Binder design against a TetR/AcrR family ligand-binding domain

A tryptophan stands out on this target, set among helices that mix greasy side chains with acidic ones. The target is the C-terminal ligand-binding domain of a Streptomyces TetR/AcrR family transcriptional regulator, and the binder is a 64-residue miniprotein. All structures and binding effects here, however plausible, are computed rather than measured.

Target sequence: MDPAEIDTGSLRGDFHAMAVREDDCSMEQDTALMRSLVMAVHNSPELLQEFREWLIEPEMAEINKVLQRAVERGEIRADNPAIEYVLHMMLGAFVARNLIDGLPPTQEFLLSYVNAVVLPALGA

Starting binder: MSREEQIAEAKRRIAELFREIRFEAEANGIPGGAHKSSRAKGYPKLERQLDELHEVLNRLNALQ

Predicted complex (target, then binder):
Amino acid sequence: MDPAEIDTGSLRGDFHAMAVREDDCSMEQDTALMRSLVMAVHNSPELLQEFREWLIEPEMAEINKVLQRAVERGEIRADNPAIEYVLHMMLGAFVARNLIDGLPPTQEFLLSYVNAVVLPALGA
Amino acid sequence: MSREEQIAEAKRRIAELFREIRFEAEANGIPGGAHKSSRAKGYPKLERQLDELHEVLNRLNALQ
Repeated sequence: MDPAEIDTGSLRGDFHAMAVREDDCSMEQDTALMRSLVMAVHNSPELLQEFREWLIEPEMAEINKVLQRAVERGEIRADNPAIEYVLHMMLGAFVARNLIDGLPPTQEFLLSYVNAVVLPALGA
Repeated sequence: MSREEQIAEAKRRIAELFREIRFEAEANGIPGGAHKSSRAKGYPKLERQLDELHEVLNRLNALQ
């Protein structure tokens, strides 16, 4: 069975579904892996393109589908400048949570961040 | 093997694992990339590949 594409019919619903897609235990494991990846890419720039193809491009493609549908529904202005920064916001919060708070990201943290930062930046 | 050779080998293995994991995820119909551990759950080969990726990354980071 194919994993479900996130398409709840609304911008808010789609971002809420993204925030709770991973359980907290899985997010903790993913955070440890991400820290190791960032360090490796920092010290070995030739790995950057492989990392971008492996993780960044697939994540960007999923986000762009969500955003394009929201633009088509009139929930986001097509020229909203925040559109190009959504992955920066989401990935940045995911990576930075541990550095800033000493805690792993959780569903509760991501939901709060989406509601406080990402959705308002998009005009929702 | 010298430190420099070990670093180069680890980098090659990481790039290989990126491609192998992506291929395996696609073969199993897992969209959005298998870099997330919850999506690899229940797929023993992907779980082993992700574990190896983390181990090789740790080795590379310790060498540098």

The binder's first helix lies against target Glu46, Leu47, Glu50 and that tryptophan, Trp54. Its second helix follows target Ala32 to Ala40, and the connecting loop meets target Glu22, Asp30 and Glu59. Each step mutates the parent sequence, the best binder so far, which is replaced only when a variant improves on it.

Step 1 makes K11F and L57P, a change that seems to hurt predicted binding badly. Binder position 11 trades a salt bridge to target Glu46 and a hydrogen bond to Ser44 for nonpolar contact with Leu47. Binder Pro57 still touches target Ser36 and Leu37, but proline lacks a backbone hydrogen-bond donor and may distort the second helix.

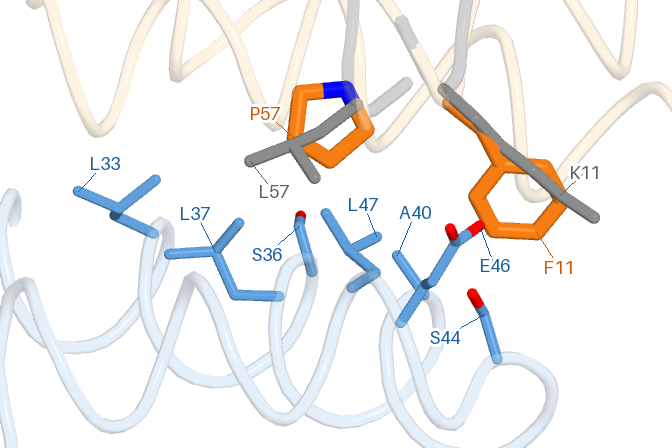
K11F and L57P near target Ser36, Leu37, Glu46 and Leu47, with old side chains gray, new ones orange and target residues blue. Each close-up shows one of several predicted models, with close polar atoms joined by dashes; the description keeps to bonds found in a majority of the models.

Taken together, A15S, R22K, L57F and L60F in step 2 appear to disfavor binding in the model. Binder Ser15 gains a hydrogen bond to target Glu50, but binder Arg19 loses its salt bridge to the same residue. Binder Phe57 and Phe60 both reach target Ala40, so added aromatic contact does not guarantee a gain.

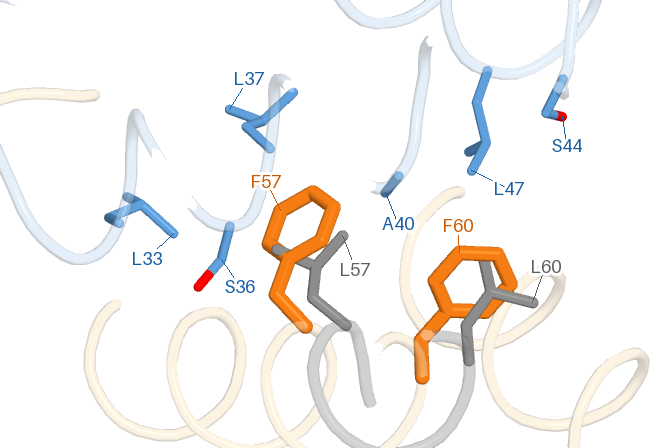
L57F and L60F beside target Leu33, Ser36, Leu37 and Ala40.

Consider P31I and N61R in step 3. Relative to the parent sequence, predicted affinity is lowered. Binder Asn61 hydrogen-bonds to the target backbone at Ser36 and Ala40, whereas arginine bonds only to Ser36, perhaps because it is too long for this close fit. The binder loop also loses its contact with target Pro3 and its polar links to Glu59.

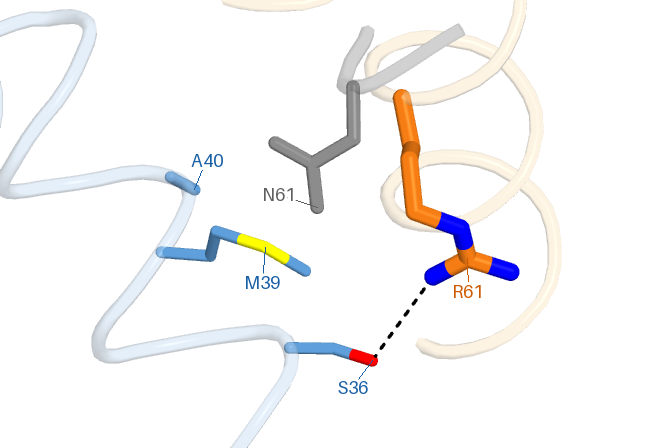
N61R with target Ser36, Met39 and Ala40.

Carrying H35W and K36F in step 4, the modelled complex appears more stable than that of the parent sequence. Binder Trp35 keeps the histidine's contacts with target Trp54 and Leu55 and its hydrogen bond to Glu59, while extending to Asp30, Met34 and Phe94. The larger ring plausibly fills a greasy recess, although the mutations are not tested apart. Binder Phe36 gives up a salt bridge to target Glu59, and binder Arg39 forms one instead. This variant becomes the parent sequence.

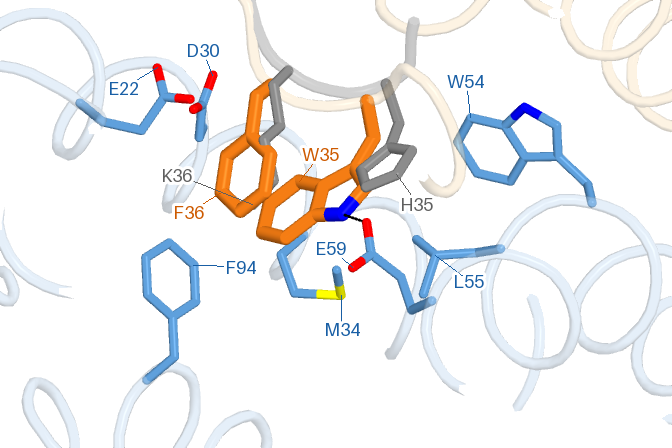
H35W and K36F among target Glu22, Met34, Trp54, Leu55, Glu59 and Phe94.

Step 5 combines F18Y, R39K, L57H and N58H, which according to the prediction make the binder much worse at holding the target. Binder Tyr18 loses the phenylalanine's contact with target Leu37, and Lys39 exchanges a salt bridge to target Glu22 for one to Glu62. Binder His54 and position 58 both lose hydrogen bonds to target Ser36. New polar groups beside a leucine may add to the cost.

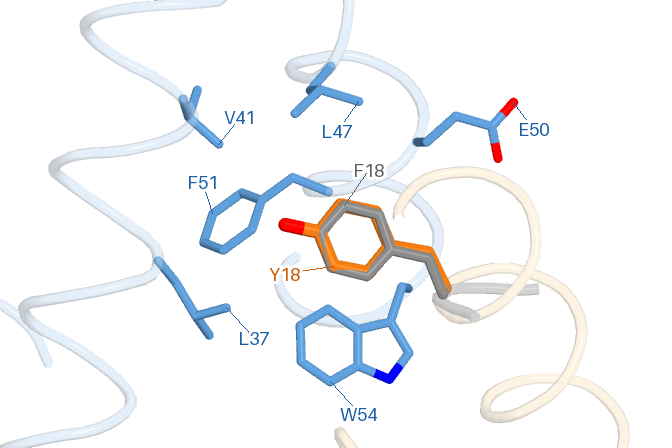
F18Y with target Leu37, Glu50, Phe51 and Trp54.

Step 6 sets R19S and N61Y against the parent sequence, and the predicted advantage goes to the parent. Binder Ser19 is too short to replace arginine's salt bridge with target Glu50. Binder Tyr61 only grazes target Met39 and makes neither of asparagine's backbone hydrogen bonds. Either loss could matter.

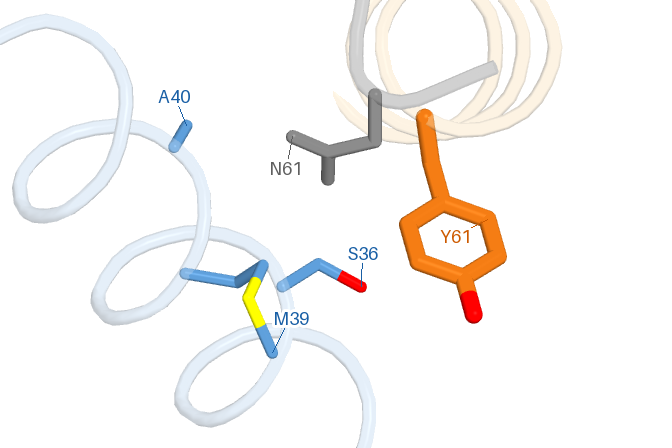
N61Y beside target Ser36, Met39 and Ala40.

The G33F and L57A changes in step 7 seem to do little to predicted binding. Binder Phe33 keeps a backbone hydrogen bond to target Glu59 but drops the one to Trp54. Binder Ala57 no longer reaches target Leu37, which binder Leu53 now contacts, possibly in compensation. The parent sequence stays.

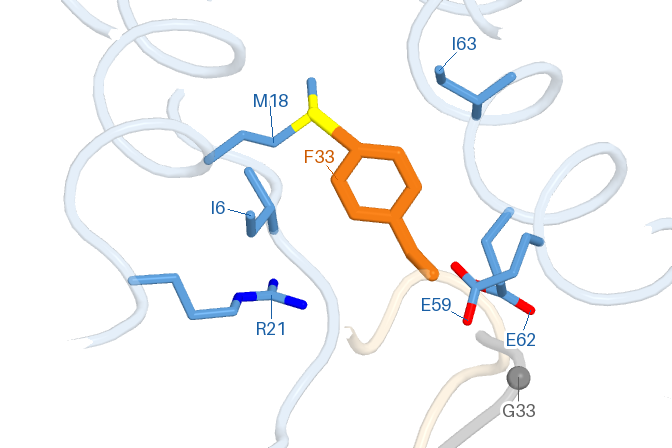
G33F near target Arg21, Glu59, Glu62 and Ile63, with the old binder overlaid on the new pose.

As a pair, F36I and N61V in step 8 appear to disfavor binding in the prediction. Binder Ile36 touches target Glu22 as phenylalanine did. Binder Val61 retains contact with target Met39 and Ala40, but its side chain cannot hydrogen-bond, suggesting that shape alone is insufficient there. The salt bridge from binder Arg19 to target Glu50 also disappears.

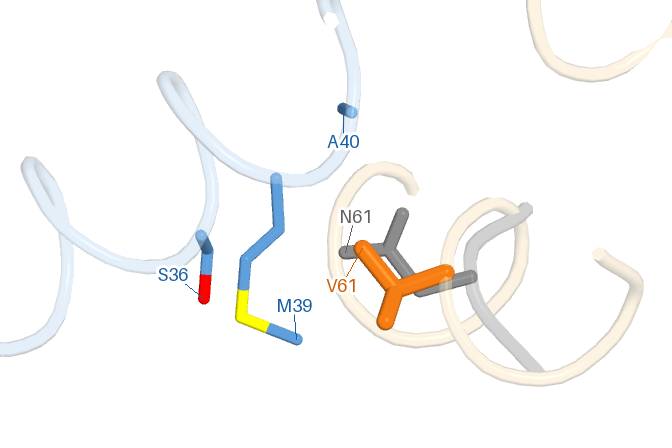
N61V against target Ser36, Met39 and Ala40.

Step 9 brings R22Q, F36K, S37A and L57A, and computed affinity rises relative to the parent sequence. Binder Ala37 loses serine's side-chain hydrogen bonds but rests against target Ser26 and Gln29, keeping its backbone bond to Asp30. The restored binder Lys36 lies by target Glu22 and Asp30, whose charge may suit it despite nearby Arg21. Binder Gln22 withdraws from target Trp54, and with position 57 smaller, binder Leu53 reaches target Leu33 and Leu37. The contacts single out no cause, and all four mutations enter the parent sequence.

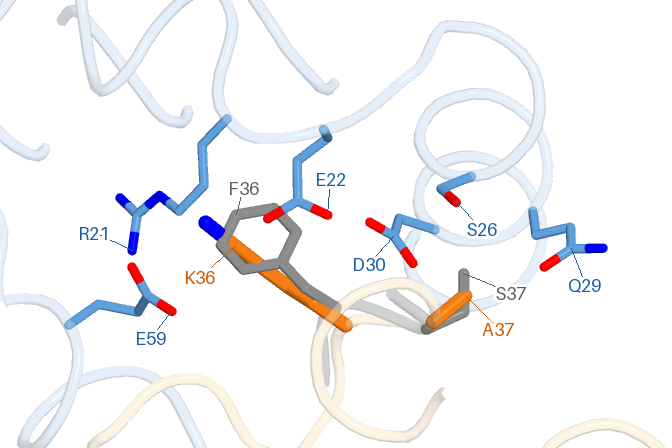
F36K and S37A with target Arg21, Glu22, Ser26, Gln29 and Asp30.

With S38D and L60V in step 10, the modelled complex appears about as stable as the parent's. Binder Asp38 loses serine's hydrogen bond to target Glu22, while Val60 touches target Ala40. Binder Lys11 leaves target Glu46 for a hydrogen bond with Asn43, so that salt bridge seems replaceable.

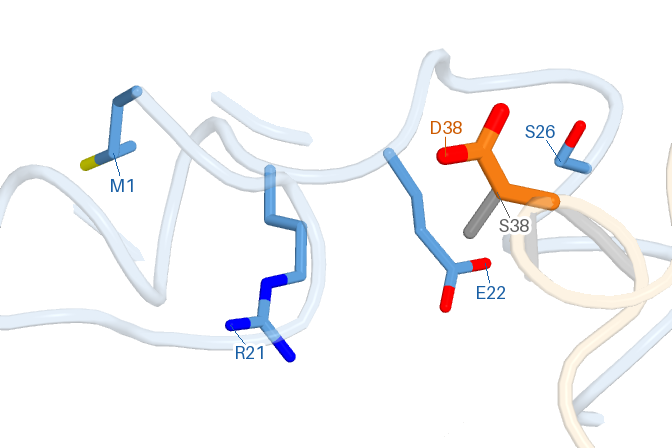
S38D near target Arg21, Glu22 and Ser26.

According to the prediction, K11F and G29Y in step 11 leave the binder worse at holding the target. Binder Phe11 again exchanges the salt bridge with target Glu46 for contact with Leu47, and offers no polar substitute. Binder position 29 has no lasting target contact before or after, though replacing a glycine could strain the loop.

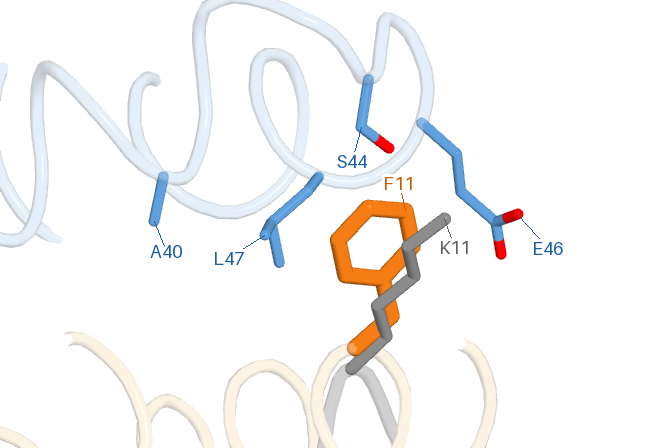
K11F beside target Ser44, Glu46 and Leu47.

In step 12, F18A and R19G face the parent sequence, which has the advantage in predicted binding. Binder Ala18 keeps contact with target Trp54 but loses Leu37, Glu50 and Phe51. Binder Arg19 only brushes target Glu50 in this parent, yet glycine may destabilize the helix, so the missing ring need not be the cause.

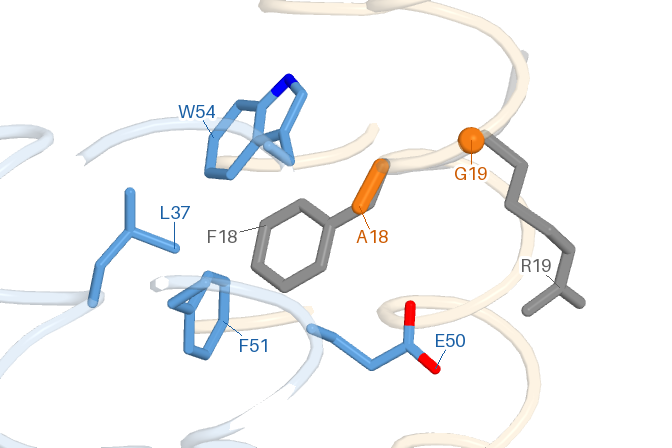
F18A and R19G with target Leu37, Glu50, Phe51 and Trp54.

Step 13 introduces P31Y, G33F, W35F and A37P, which seem to leave predicted binding about unchanged. Binder Phe35 retains only target Leu55 from the tryptophan's broad footprint. Meanwhile, binder Tyr31 reaches target Glu62, Phe33 meets Glu59 and Ile63, and Pro37 meets Asp30 and Leu33. These additions may offset the smaller ring, but the variant is not kept.

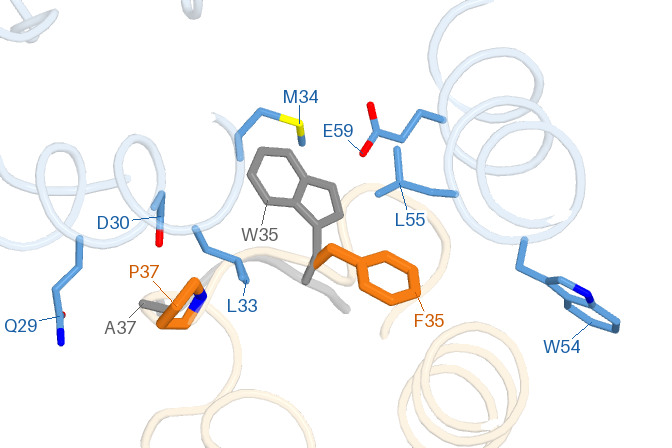
W35F and A37P among target Asp30, Leu33, Met34, Trp54 and Leu55.

Taken together, K36R and L60Y in step 14 appear binding-neutral in the model. Binder Arg36 forms salt bridges with target Glu22 and Glu59, and Tyr60 touches target Ala40, while binder Lys11 loses some contact with target Ser44 and Glu46. Salt bridges near solvent often yield little, because water already satisfies both charges.

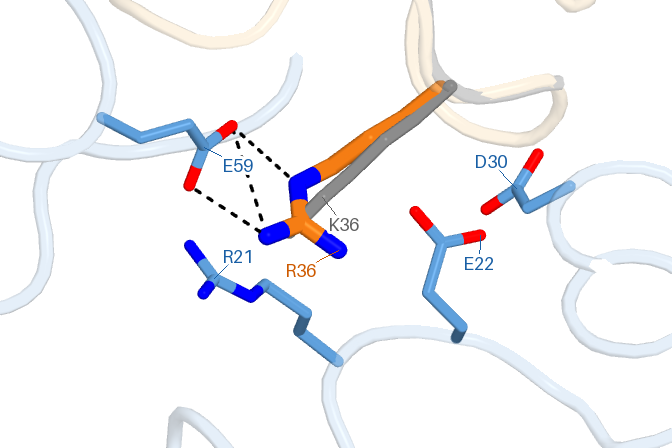
K36R with target Arg21, Glu22, Asp30 and Glu59.

Next come G29V and W35E in step 15, and predicted affinity falls below that of the parent sequence. Binder Glu35 still touches target Trp54 and Leu55, but loses Met34 and Phe94 and puts a negative charge beside Glu59. That probably suits this greasy, acid-rimmed recess poorly. Binder Val29 makes no lasting target contact, although an effect on loop shape remains possible.

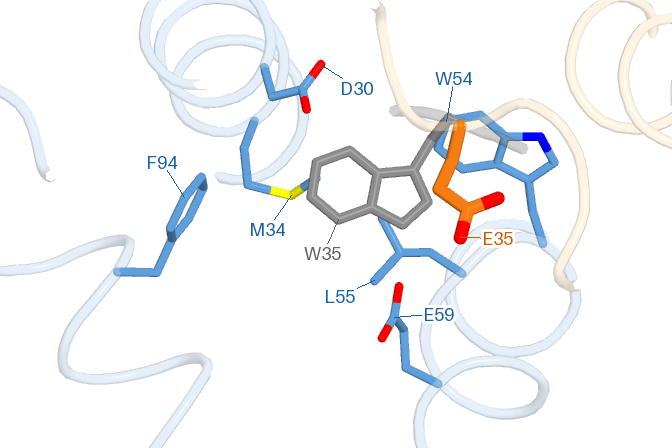
W35E near target Met34, Trp54, Leu55, Glu59 and Phe94.

Carrying K11L, F18T, K36I and L50I in step 16, the predicted complex appears far less stable than the parent's. Binder Leu11 loses target Glu46, Thr18 loses target Leu37 and Phe51, and Ile50 loses target Trp54. Binder Ile36 moves onto target Trp54, while the unmutated Trp35 loses target Met34, Trp54 and Leu55. The loop seems to have shifted out of its seat.

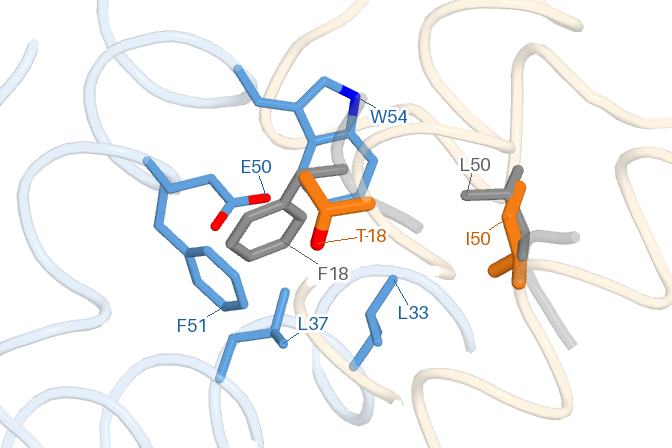
F18T and L50I with target Leu33, Leu37, Phe51 and Trp54.

Step 17 applies K11I, F18W, G33F and S38D, predicted to make the binder much worse at holding the target. Binder Ile11 cannot form the salt bridge to target Glu46, and Trp18 trades target Leu37 for Leu47. Binder Asp38 sits near the like charges of target Glu22 and Asp30. G33F and S38D each appeared in a neutral variant, which casts suspicion on positions 11 and 18 or on the combination.

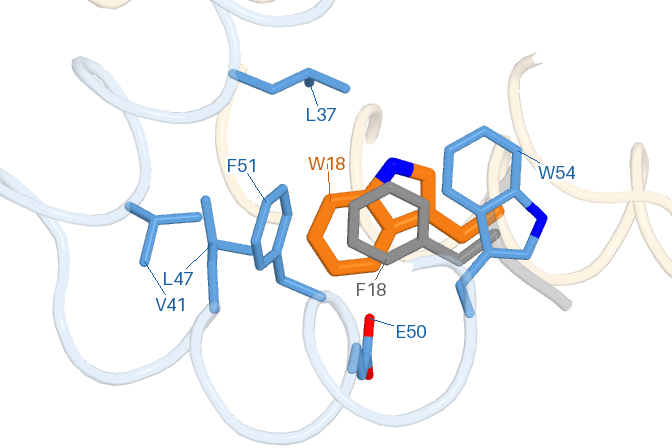
F18W among target Leu37, Leu47, Glu50, Phe51 and Trp54.

Step 18 compares F18P and P31W with the parent sequence, and predicted binding is roughly a tie. Binder Pro18 keeps its contact and backbone hydrogen bond with target Trp54 but loses Leu37, Glu50 and Phe51. Binder Trp31 reaches target Asp2, and Gln22 hydrogen-bonds to target Trp54. These small gains do not readily explain why a helix tolerates proline in place of a well-seated ring.

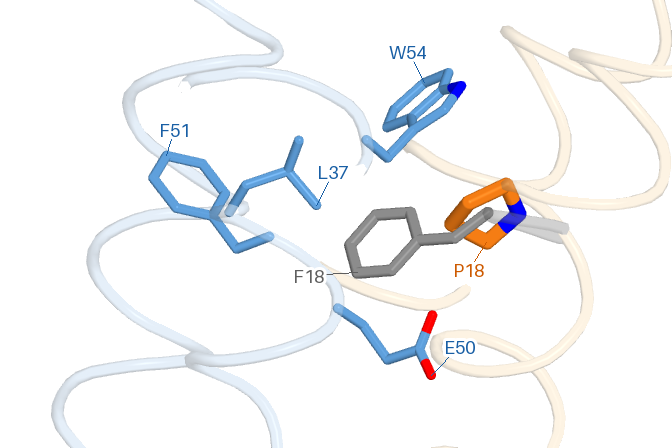
F18P with target Leu37, Glu50, Phe51 and Trp54.

The best design is the step 9 variant, predicted with a confident interface to bind far better than the start. It carries R22Q, H35W, S37A and L57A, with position 36 back to lysine.

Final binder: MSREEQIAEAKRRIAELFREIQFEAEANGIPGGAWKASRAKGYPKLERQLDELHEVANRLNALQ

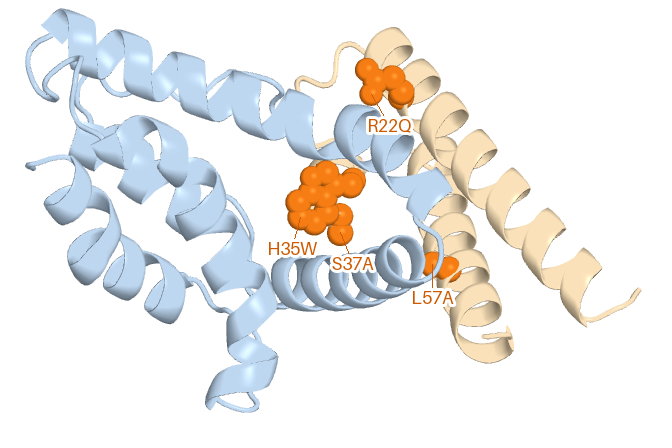
The final complex, with the target pale blue, the binder pale orange and side chains that differ from the start as orange spheres.

The predictions favor a binder that surrounds target Trp54 with nonpolar side chains, here at positions 18, 21, 35, 50 and 53. Binder position 35 suits an aromatic, with tryptophan reaching target Met34 and Phe94 while hydrogen-bonding to Glu59. Phenylalanine is the best-supported choice at binder position 18, though the proline result shows it is not indispensable.

Around this core, the predictions favor polar partners: binder Lys11 near target Glu46, His54 and Asn58 at target Ser36, and Asn61 against the target backbone. Every variant replacing Lys11 or Asn61 fares worse, always alongside other mutations. Alanine suffices at binder positions 37 and 57, and lysine or arginine suits position 36. On the same computed evidence, avoid an acid at binder position 35, hydrophobic replacements at 11, and proline or rings at 57, and be cautious about replacing binder Gly29.